# Mutating an antibody Fv against a Bacteroidales DUF5640 protein

The starting design is an antibody Fv that sits across the strands and connecting loops of a DUF5640 domain-containing protein from Bacteroidales. The structures and binding effects described here are computed predictions, not measurements.

Target sequence: MSAVKKFGFLFLLTATMLAIPGCNKEENIVGTWSGYDPIEEISYTYTFNADGSYTLTGTEKGYNGNDGSVEFARFSEFGNYTFSKESSYLTMTGEKGVEVYKATISDKTLILSGIDVFITLTKQ

Starting design: VH: EVQLVESGGGLVQPGGSLRLSCAASGFTDDIPVLHWVRQAPGKGLEWVASILPELGLTSYADSVKGRFTISADTSKNTAYLQMNSLRAEDTAVYYCARPEIRVGSGSGGGRYNGFFYWGQGTLVTVSS VL: DIQMTQSPSSLSASVGDRVTITCRASQSGRVTVAWYQQKPGKAPKLLIYSNTNLQSGVPSRFSGSRSGTDFTLTISSLQPEDFATYYCQQHRRLPWTFGQGTKVEIK

Here is the predicted structure of the unmutated complex.
């Protein structure tokens, strides 16, 4: 089965949702959010689409295992998300697994709070 | 001032149970995460369990899985460690701890920064 | 799990000495280290987070550094109040793991 058939069906449902103006908390996470952690030297750009898809791009600091020198690596990730405004759960399901955060939105700030880490982002 | 206060330690026989509490006060944010760390007499620090109360997410060290349960009551800003089937090697001072949360200004990011806040600990002694 | 191997287990030093304590991580990537000071009967105190960042209120004689999998805590000029046990901790992701500690004693 091709991804085009599944994507086409999802696109139709998504297009219908985008054509209806409305306020709900799931739409409040929709958009592009970026952040940079100068202490860990990690950059993040999250895009949450109204169709329930997301992308993540960024850079992070690493170290060469052979000589210990600093290496910066680019990363990108995509998948599907759900967001529950009642619980503030953001669940992201990507190729590398599932991540769960509390997603707190205040004005143009998005905070993703996990058990291991939190990430602060600003809406673009 | 920000405070973490442990309570509930004491002397218990092997196989017994205790429930520890960690009351948080003076924090201006939600309880983001809370950790239990223990230290056996004359030994180093060992992480025991963590909770993110808003989501009910928990994690445990292998040494305590199946015997200890971490929980929280966000309305009381209090976390708990239920310790069952206690063993002599569980004898330790139990600390609750949490990281400092920093939010960068402008387009900045933030992360958990090591454990800045600690209680003073509560002693659990497991002995016949 | 990321293991932190701390050395030395103890050292003797005099006031004014430069003291260096090392932790080695079991892997090279996605490791971030904090350093703690602990005095007898007290809770640990955070000194350094994210390898090199001095916690607010901690004297500038404390510093942290990283080279590959080796993380170092340095006390540039030891003071009487610095005789304590020091721990490193991996704090990037669970499970949190501590080094076994370094006791700094008066010579």
């Amino acid at each position: 089965m091709s991804a085009v058939k599944k994507f086409g069906f999802l696109f139709l449902l998504t297009a219908t949702m985008l054509a209806i103006p409305g306020c709900n908390k799931e739409e409040n996470i929709v958009g592009t959010w970026s952040g940079y952690d100068p202490i860990e030297e990690i950059s993040y750009t999250y895009t949450f689409n109204a169709d329930g898809s997301y992308t993540l791009t960024g850079t992070e600091k690493g170290y060469n295992g052979n000589d210990g020198s600093v290496e910066f690596a680019r990363f990108s990730e995509f998948g599907n998300y759900t967001f529950s405004k009642e619980s503030s759960y953001l669940t992201m399901t990507g190729e590398k697994g599932v991540e769960v955060y509390k997603a707190t939105i205040s004005d143009k700030t998005l905070i993703l709070s996990g058990i291991d880490v939190f990430i602060t982002l600003t809406k673009q | 001032e920000v405070q973490l206060v442990e309570s509930g330690g004491g002397l218990v026989q092997p196989g017994g149970s205790l429930r520890l509490s960690c009351a948080a006060s003076g924090f201006t944010d939600d309880i983001p995460v809370l950790h239990w760390v223990r230290q056996a007499p004359g030994k180093g620090l060992e992480w025991v369990a963590s909770i993110l109360p808003e989501l009910g997410l928990t994690s445990y060290a292998d040494s305590v899985k199946g015997r200890f349960t971490i929980s929280a009551d966000t309305s009381k800003n209090t976390a708990y460690l239920q310790m069952n089937s206690l063993r002599a090697e569980d004898t330790a001072v139990y600390y609750c701890a949490r990281p400092e949360i920093r939010v960068g200004s402008g387009s900045g990011g933030g992360r958990y920064n090591g454990f800045f806040y600690w209680g003073q600990g509560t002693l659990v002694t497991v002995s016949s | 799990d990321i293991q932190m191997t701390q050395s030395p287990s103890s050292l003797s030093a005099s006031v004014g000495d430069r003291v260096t304590i090392t932790c080695r991580a079991s892997q090279s990537g996605r490791v971030t280290v904090a350093w703690y000071q602990q005095k007898p009967g007290k809770a640990p105190k955070l000194l350094i987070y994210s390898n090199t960042n001095l916690q607010s209120g901690v004297p500038s004689r404390f510093s942290g550094s990283r080279s590959g999998t080796d993380f170092t805590l340095t006390i540039s000029s030891l003071q009487p109040e610095d005789f304590a046990t020091y721990y490193c901790q991996q704090h990037r992701r669970l499970p949190w793991t501590f080094g076994q500690g370094t006791k700094v004693e008066i010579k």

Numbering is sequential along each chain, and binder residues are marked VH or VL. VH Val33, VH Leu52, VH Tyr112 and VL Trp96 gather around the target's Gly114–Val117 loop. VH Arg111 lies against target Glu40, while VL Arg30 and VL Arg92 form salt bridges with target Glu60. Each candidate is compared with its parent, the best design up to that point.

## 1. VH glycine 109 to glutamine

Carrying VH glycine 109 to glutamine, the Fv is predicted to bind more strongly than the parent. The glycine offers only a backbone hydrogen bond to target Tyr36. In a shifted pose, glutamine hydrogen-bonds to the backbones of target Tyr36 and Thr120 and rests against Tyr36, Asp37, Pro38 and Ile119. Bridging two strands plausibly outweighs the lost salt bridge between VH Glu54 and target Lys102. This candidate becomes the parent.

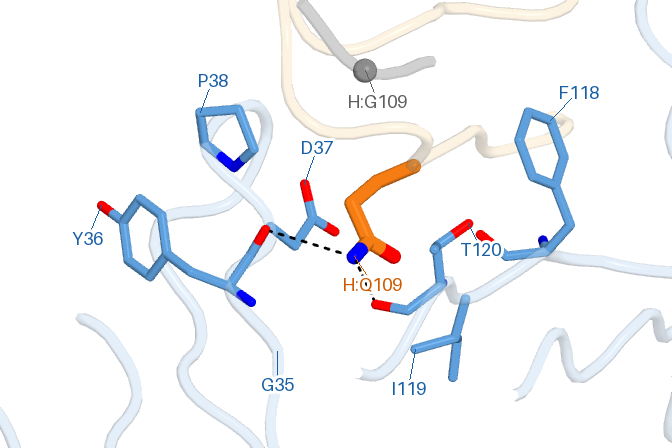
VH glycine 109 to glutamine near target Tyr36 and Thr120, with the old residue gray, the new one orange and target residues blue. Dashes in these pictures mark polar contacts in a single prediction; a bond that most other predictions lack is treated as absent in the text.

## 2. VH leucine 52 to phenylalanine

With VH leucine 52 to phenylalanine, interaction with the target is predicted to be disfavoured. The ring keeps leucine's contact with target Ile115 and adds Gly114, which VH Leu57 stops touching. This exchange does not clearly explain the decline, and the parent stays.

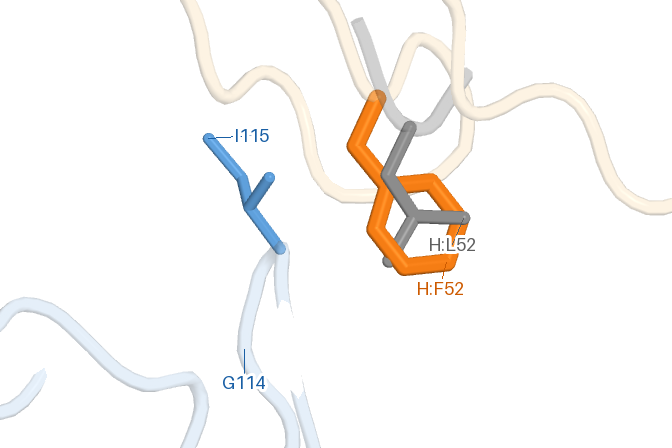
VH leucine 52 to phenylalanine beside target Gly114 and Ile115.

## 3. VH 104 and 108 with VL 94

For the variant combining VH glycine 104 to isoleucine, VH glycine 108 to serine and VL leucine 94 to arginine, we'd expect binding on par with the parent's. The isoleucine firms up a marginal contact with target Pro38, and the serine preserves the backbone hydrogen bond to target Thr120. Where leucine has no stable partner, arginine forms salt bridges with target Glu99 and Asp116. However, the pose moves and VH Leu55 and VH Leu57 lose contacts, possibly cancelling the gains. The parent is retained.

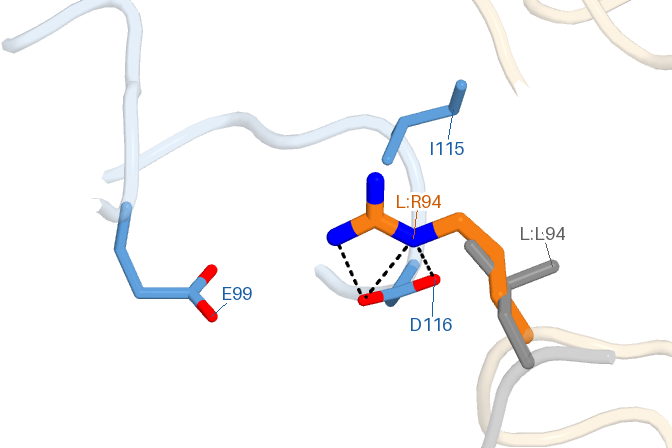
VL leucine 94 to arginine with target Glu99, Ile115 and Asp116.

## 4. VH 52, 103 and 108

Modeled here are VH leucine 52 to phenylalanine, valine 103 to proline and glycine 108 to proline, and together they appear to impair binding. As the pose changes, VH residue 52 trades target Ile115 for Val100. Neither proline engages the target steadily, and the backbone bond from VH residue 108 to target Thr120 disappears. Proline's rigidity and missing amide hydrogen may suit this loop poorly. The set is dropped.

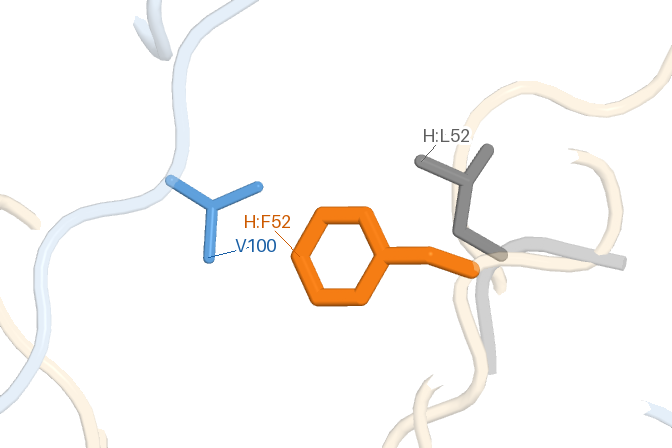
VH leucine 52 to phenylalanine beside target Val100.

## 5. VH tyrosine 112 to tryptophan

The VH tyrosine 112 to tryptophan variant is predicted to lose affinity. Both residues touch target Asp116 and bond to its backbone, but tryptophan replaces packing against target Ile115 with a hydrogen bond to that residue's backbone. The larger ring may fit this target loop less closely, and tyrosine stays.

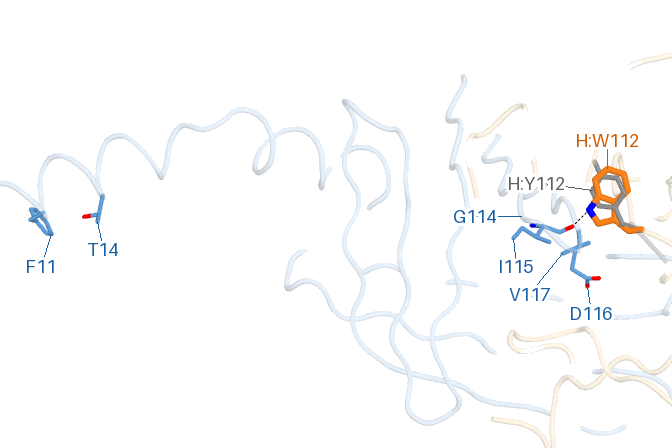
VH tyrosine 112 to tryptophan at the target's Gly114–Val117 loop.

## 6. VH 103 and 112 with VL 30

VH valine 103 to leucine, VH tyrosine 112 to arginine and VL arginine 30 to leucine: a predicted impairment. In an altered pose, VH Arg112 pairs with target Asp37 and Glu40 but lacks tyrosine's Ile115 contact, and VH Arg111 loses its own bridge to Asp37. VL Leu30 touches target Ile42 and Phe75 but cannot reproduce arginine's salt bridges to Glu77 and Glu99. The new charge pairs may not repay those lost, and the parent stands.

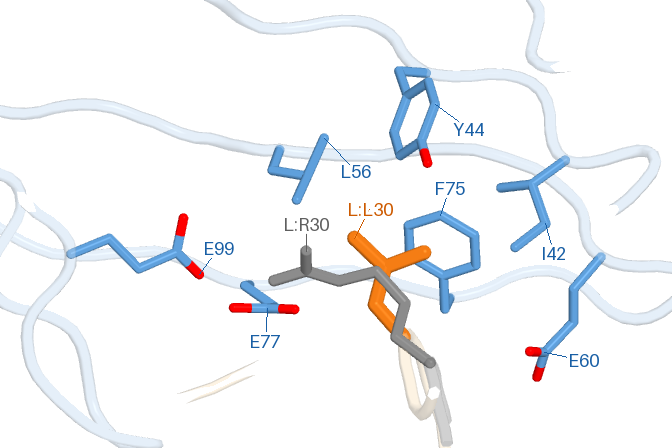
VL arginine 30 to leucine among target Ile42, Phe75, Glu77 and Glu99.

## 7. VH 108 and 110 with VL 30 and 92

Carrying VH glycine 108 to leucine, VH glycine 110 to valine, VL arginine 30 to asparagine and VL arginine 92 to isoleucine, the Fv is predicted to bind far more weakly. The pose shifts, yet both VH positions keep their backbone bonds and add packing. VL residue 30 again loses its salt bridges, and VL residue 92 its hydrogen bond to target Tyr44. Removing positive charge opposite an acidic surface is a plausible cause, though it is not tested alone. None is kept.

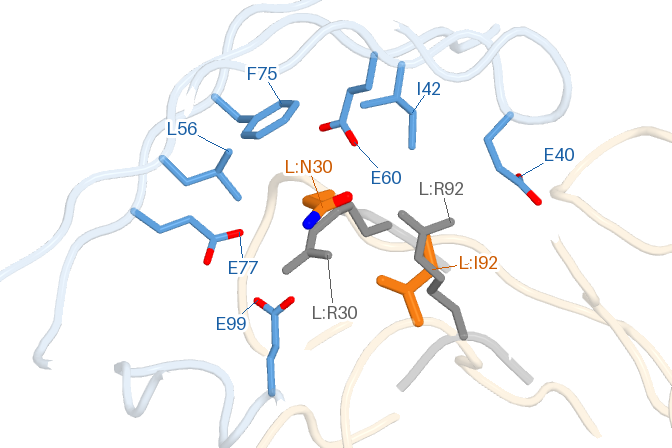
VL arginine 30 to asparagine and arginine 92 to isoleucine near target Glu40, Ile42, Glu60 and Phe75.

## 8. VH glycine 108 to aspartate

With VH glycine 108 to aspartate, interaction is expected to be disfavoured. Aspartate only grazes the target and loses glycine's backbone bond to target Thr120, while neighbouring VH Gln109 lets go of target Tyr36. The side chain may disturb the loop's shape, or its charge may be unwelcome near target Asp37. Glycine remains.

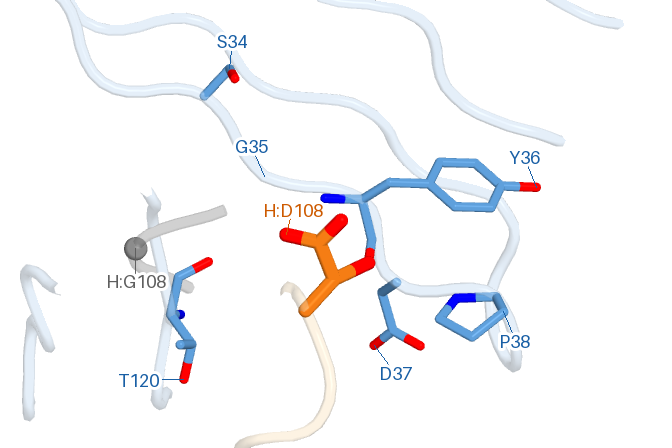
VH glycine 108 to aspartate near target Tyr36, Pro38 and Thr120.

## 9. VH 54, 55, 98 and 111

This model combines VH glutamate 54 to valine, leucine 55 to valine, arginine 98 to leucine and arginine 111 to histidine, and predicted binding suffers. Histidine hydrogen-bonds to target Asp37 but lacks arginine's salt bridges to Asp37 and Glu40, as expected of a mostly neutral side chain. VH Val55 keeps target Lys102 but loses Tyr89 and Ser113. These losses may outweigh a new contact between VH Val54 and target Leu13, while VH residue 98 stays outside the interface. The parent is unchanged.

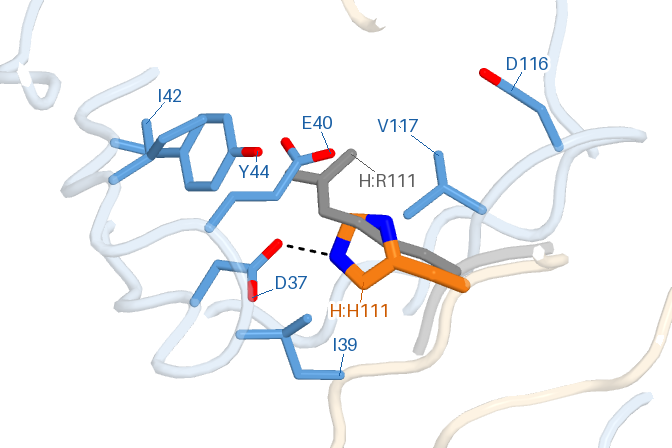
VH arginine 111 to histidine with target Asp37, Ile39, Glu40 and Val117.

## 10. VH 35, 54 and 107

The variant with VH histidine 35 to valine, glutamate 54 to isoleucine and serine 107 to valine is predicted to lose affinity. The first two positions have little or no target contact before or after. VH Val107 gives up serine's contact with target Pro38, and VH Gln109 again detaches from target Tyr36, suggesting an unseated loop. These mutations are discarded.

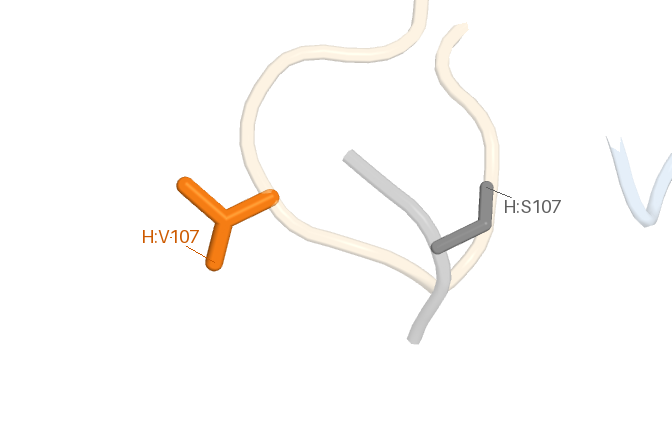
VH serine 107 to valine, with no target residue near enough to be drawn.

## 11. VH 52 and 107 with VL 29 and 94

VH leucine 52 to phenylalanine, VH serine 107 to tyrosine, VL glycine 29 to tyrosine and VL leucine 94 to arginine: a predicted improvement. VL Tyr29 covers target Glu60, Lys61, Gly62 and Ala73, a surface that glycine scarcely reaches. VL Arg94 adds a salt bridge to target Asp116, and VH Phe52 extends beyond target Ile115 to Lys102, Ser113 and Gly114. VH Tyr107 leaves target Pro38 and only brushes Tyr36.

The phenylalanine is unfavourable alone in candidate 2, so it may either suit the shifted pose or be offset by its companions. All four mutations enter the new parent.

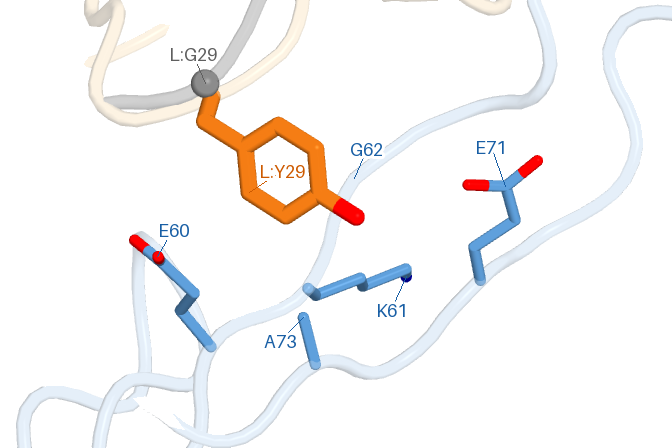
VL glycine 29 to tyrosine against target Glu60, Lys61, Gly62 and Ala73.

## 12. VH 102, 104 and 110

Carrying VH arginine 102 to serine, glycine 104 to isoleucine and glycine 110 to tyrosine, the Fv is predicted to bind more strongly. Where the glycines make little or no contact, isoleucine meets target Pro38 and Ile39, and tyrosine meets target Ile111 and Phe118. VH residue 102 has no lasting contact either way, while VH Gly108 and VH Gln109 regain hydrogen bonds to target Thr120. Burying nonpolar surface probably helps, although no mutation is isolated. This candidate becomes the parent.

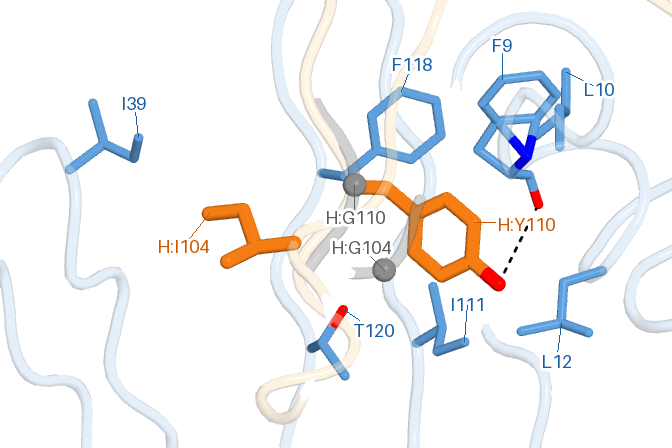
VH glycine 110 to tyrosine and glycine 104 to isoleucine with target Ile39, Ile111 and Phe118.

## 13. VH 29, 101 and 111 with VL 56

With VH aspartate 29 to lysine, VH isoleucine 101 to glutamine, VH arginine 111 to serine and VL serine 56 to aspartate, interaction is predicted to be disfavoured. The pose moves, VH Ser111 forfeits the salt bridges to target Asp37 and Glu40, and VH Gln101 loses isoleucine's packing against target Phe118. These losses are the likelier causes, since the other two positions make no steady contact. The parent is kept.

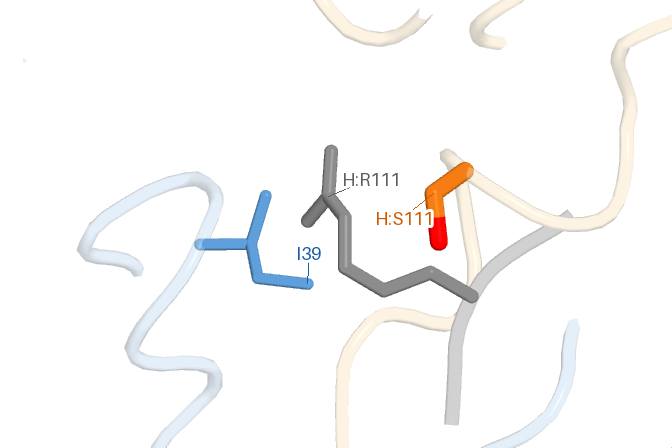
VH arginine 111 to serine beside target Ile39.

## 14. VH 28, 30 and 112 with VL 30

For VH threonine 28 to phenylalanine, VH aspartate 30 to methionine, VH tyrosine 112 to methionine and VL arginine 30 to tyrosine, we'd expect binding far weaker than the parent's. In a shifted pose, VH Met112 retains only target Phe118, losing the hydrogen bond to Gly114 and the packing against Asp116 and Val117. VL Tyr30 cannot replace the salt bridge to target Glu60. Both losses probably matter, whereas VH residues 28 and 30 remain off the interface. The candidate is set aside.

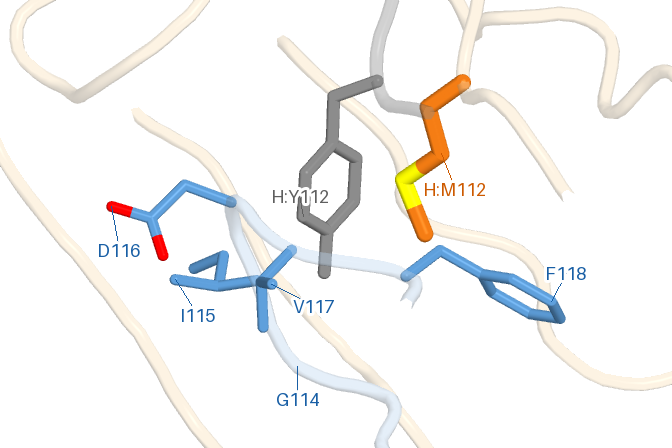
VH tyrosine 112 to methionine along target Gly114–Phe118.

## The final design and what the target favours

Candidate 12 is the best overall, with far better predicted binding than the start. It carries VH Phe52, Ser102, Ile104, Tyr107, Gln109 and Tyr110, together with VL Tyr29 and Arg94.

Final design: VH: EVQLVESGGGLVQPGGSLRLSCAASGFTDDIPVLHWVRQAPGKGLEWVASIFPELGLTSYADSVKGRFTISADTSKNTAYLQMNSLRAEDTAVYYCARPEISVISGYGQYRYNGFFYWGQGTLVTVSS VL: DIQMTQSPSSLSASVGDRVTITCRASQSYRVTVAWYQQKPGKAPKLLIYSNTNLQSGVPSRFSGSRSGTDFTLTISSLQPEDFATYYCQQHRRRPWTFGQGTKVEIK

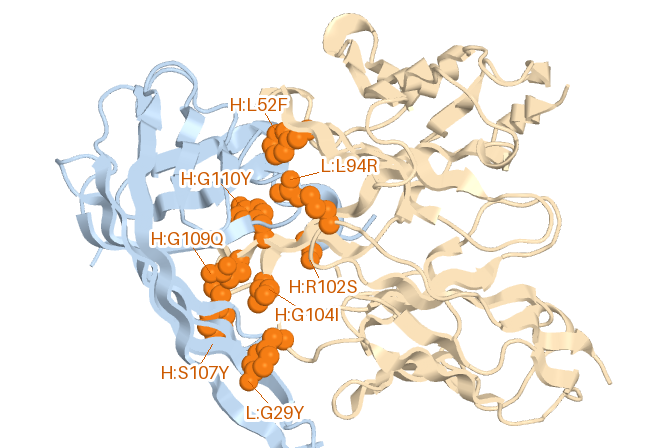
The final complex, with the target pale blue, the binder pale orange and side chains that differ from the start as orange spheres.

The predictions favour arginines facing the target's acidic residues: VH Arg111 at Asp37 and Glu40, VL Arg30 at Glu60, VL Arg92 at Glu40 and VL Arg94 at Asp116. They also favour nonpolar or aromatic side chains at VH 101, 104 and 110, over target Pro38, Ile39, Ile111 and Phe118, and a tyrosine at VL 29 along target Glu60–Gly62. All of these preferences rest on combined mutations.

Single mutations give firmer support to glutamine at VH 109, which bonds to the target backbone, to glycine over aspartate at VH 108, and to tyrosine over tryptophan at VH 112. The predictions argue against removing the interface arginines, replacing VH Tyr112, or altering the VH 107–109 stretch in ways that loosen its hold on target Tyr36 and Thr120 without gains elsewhere.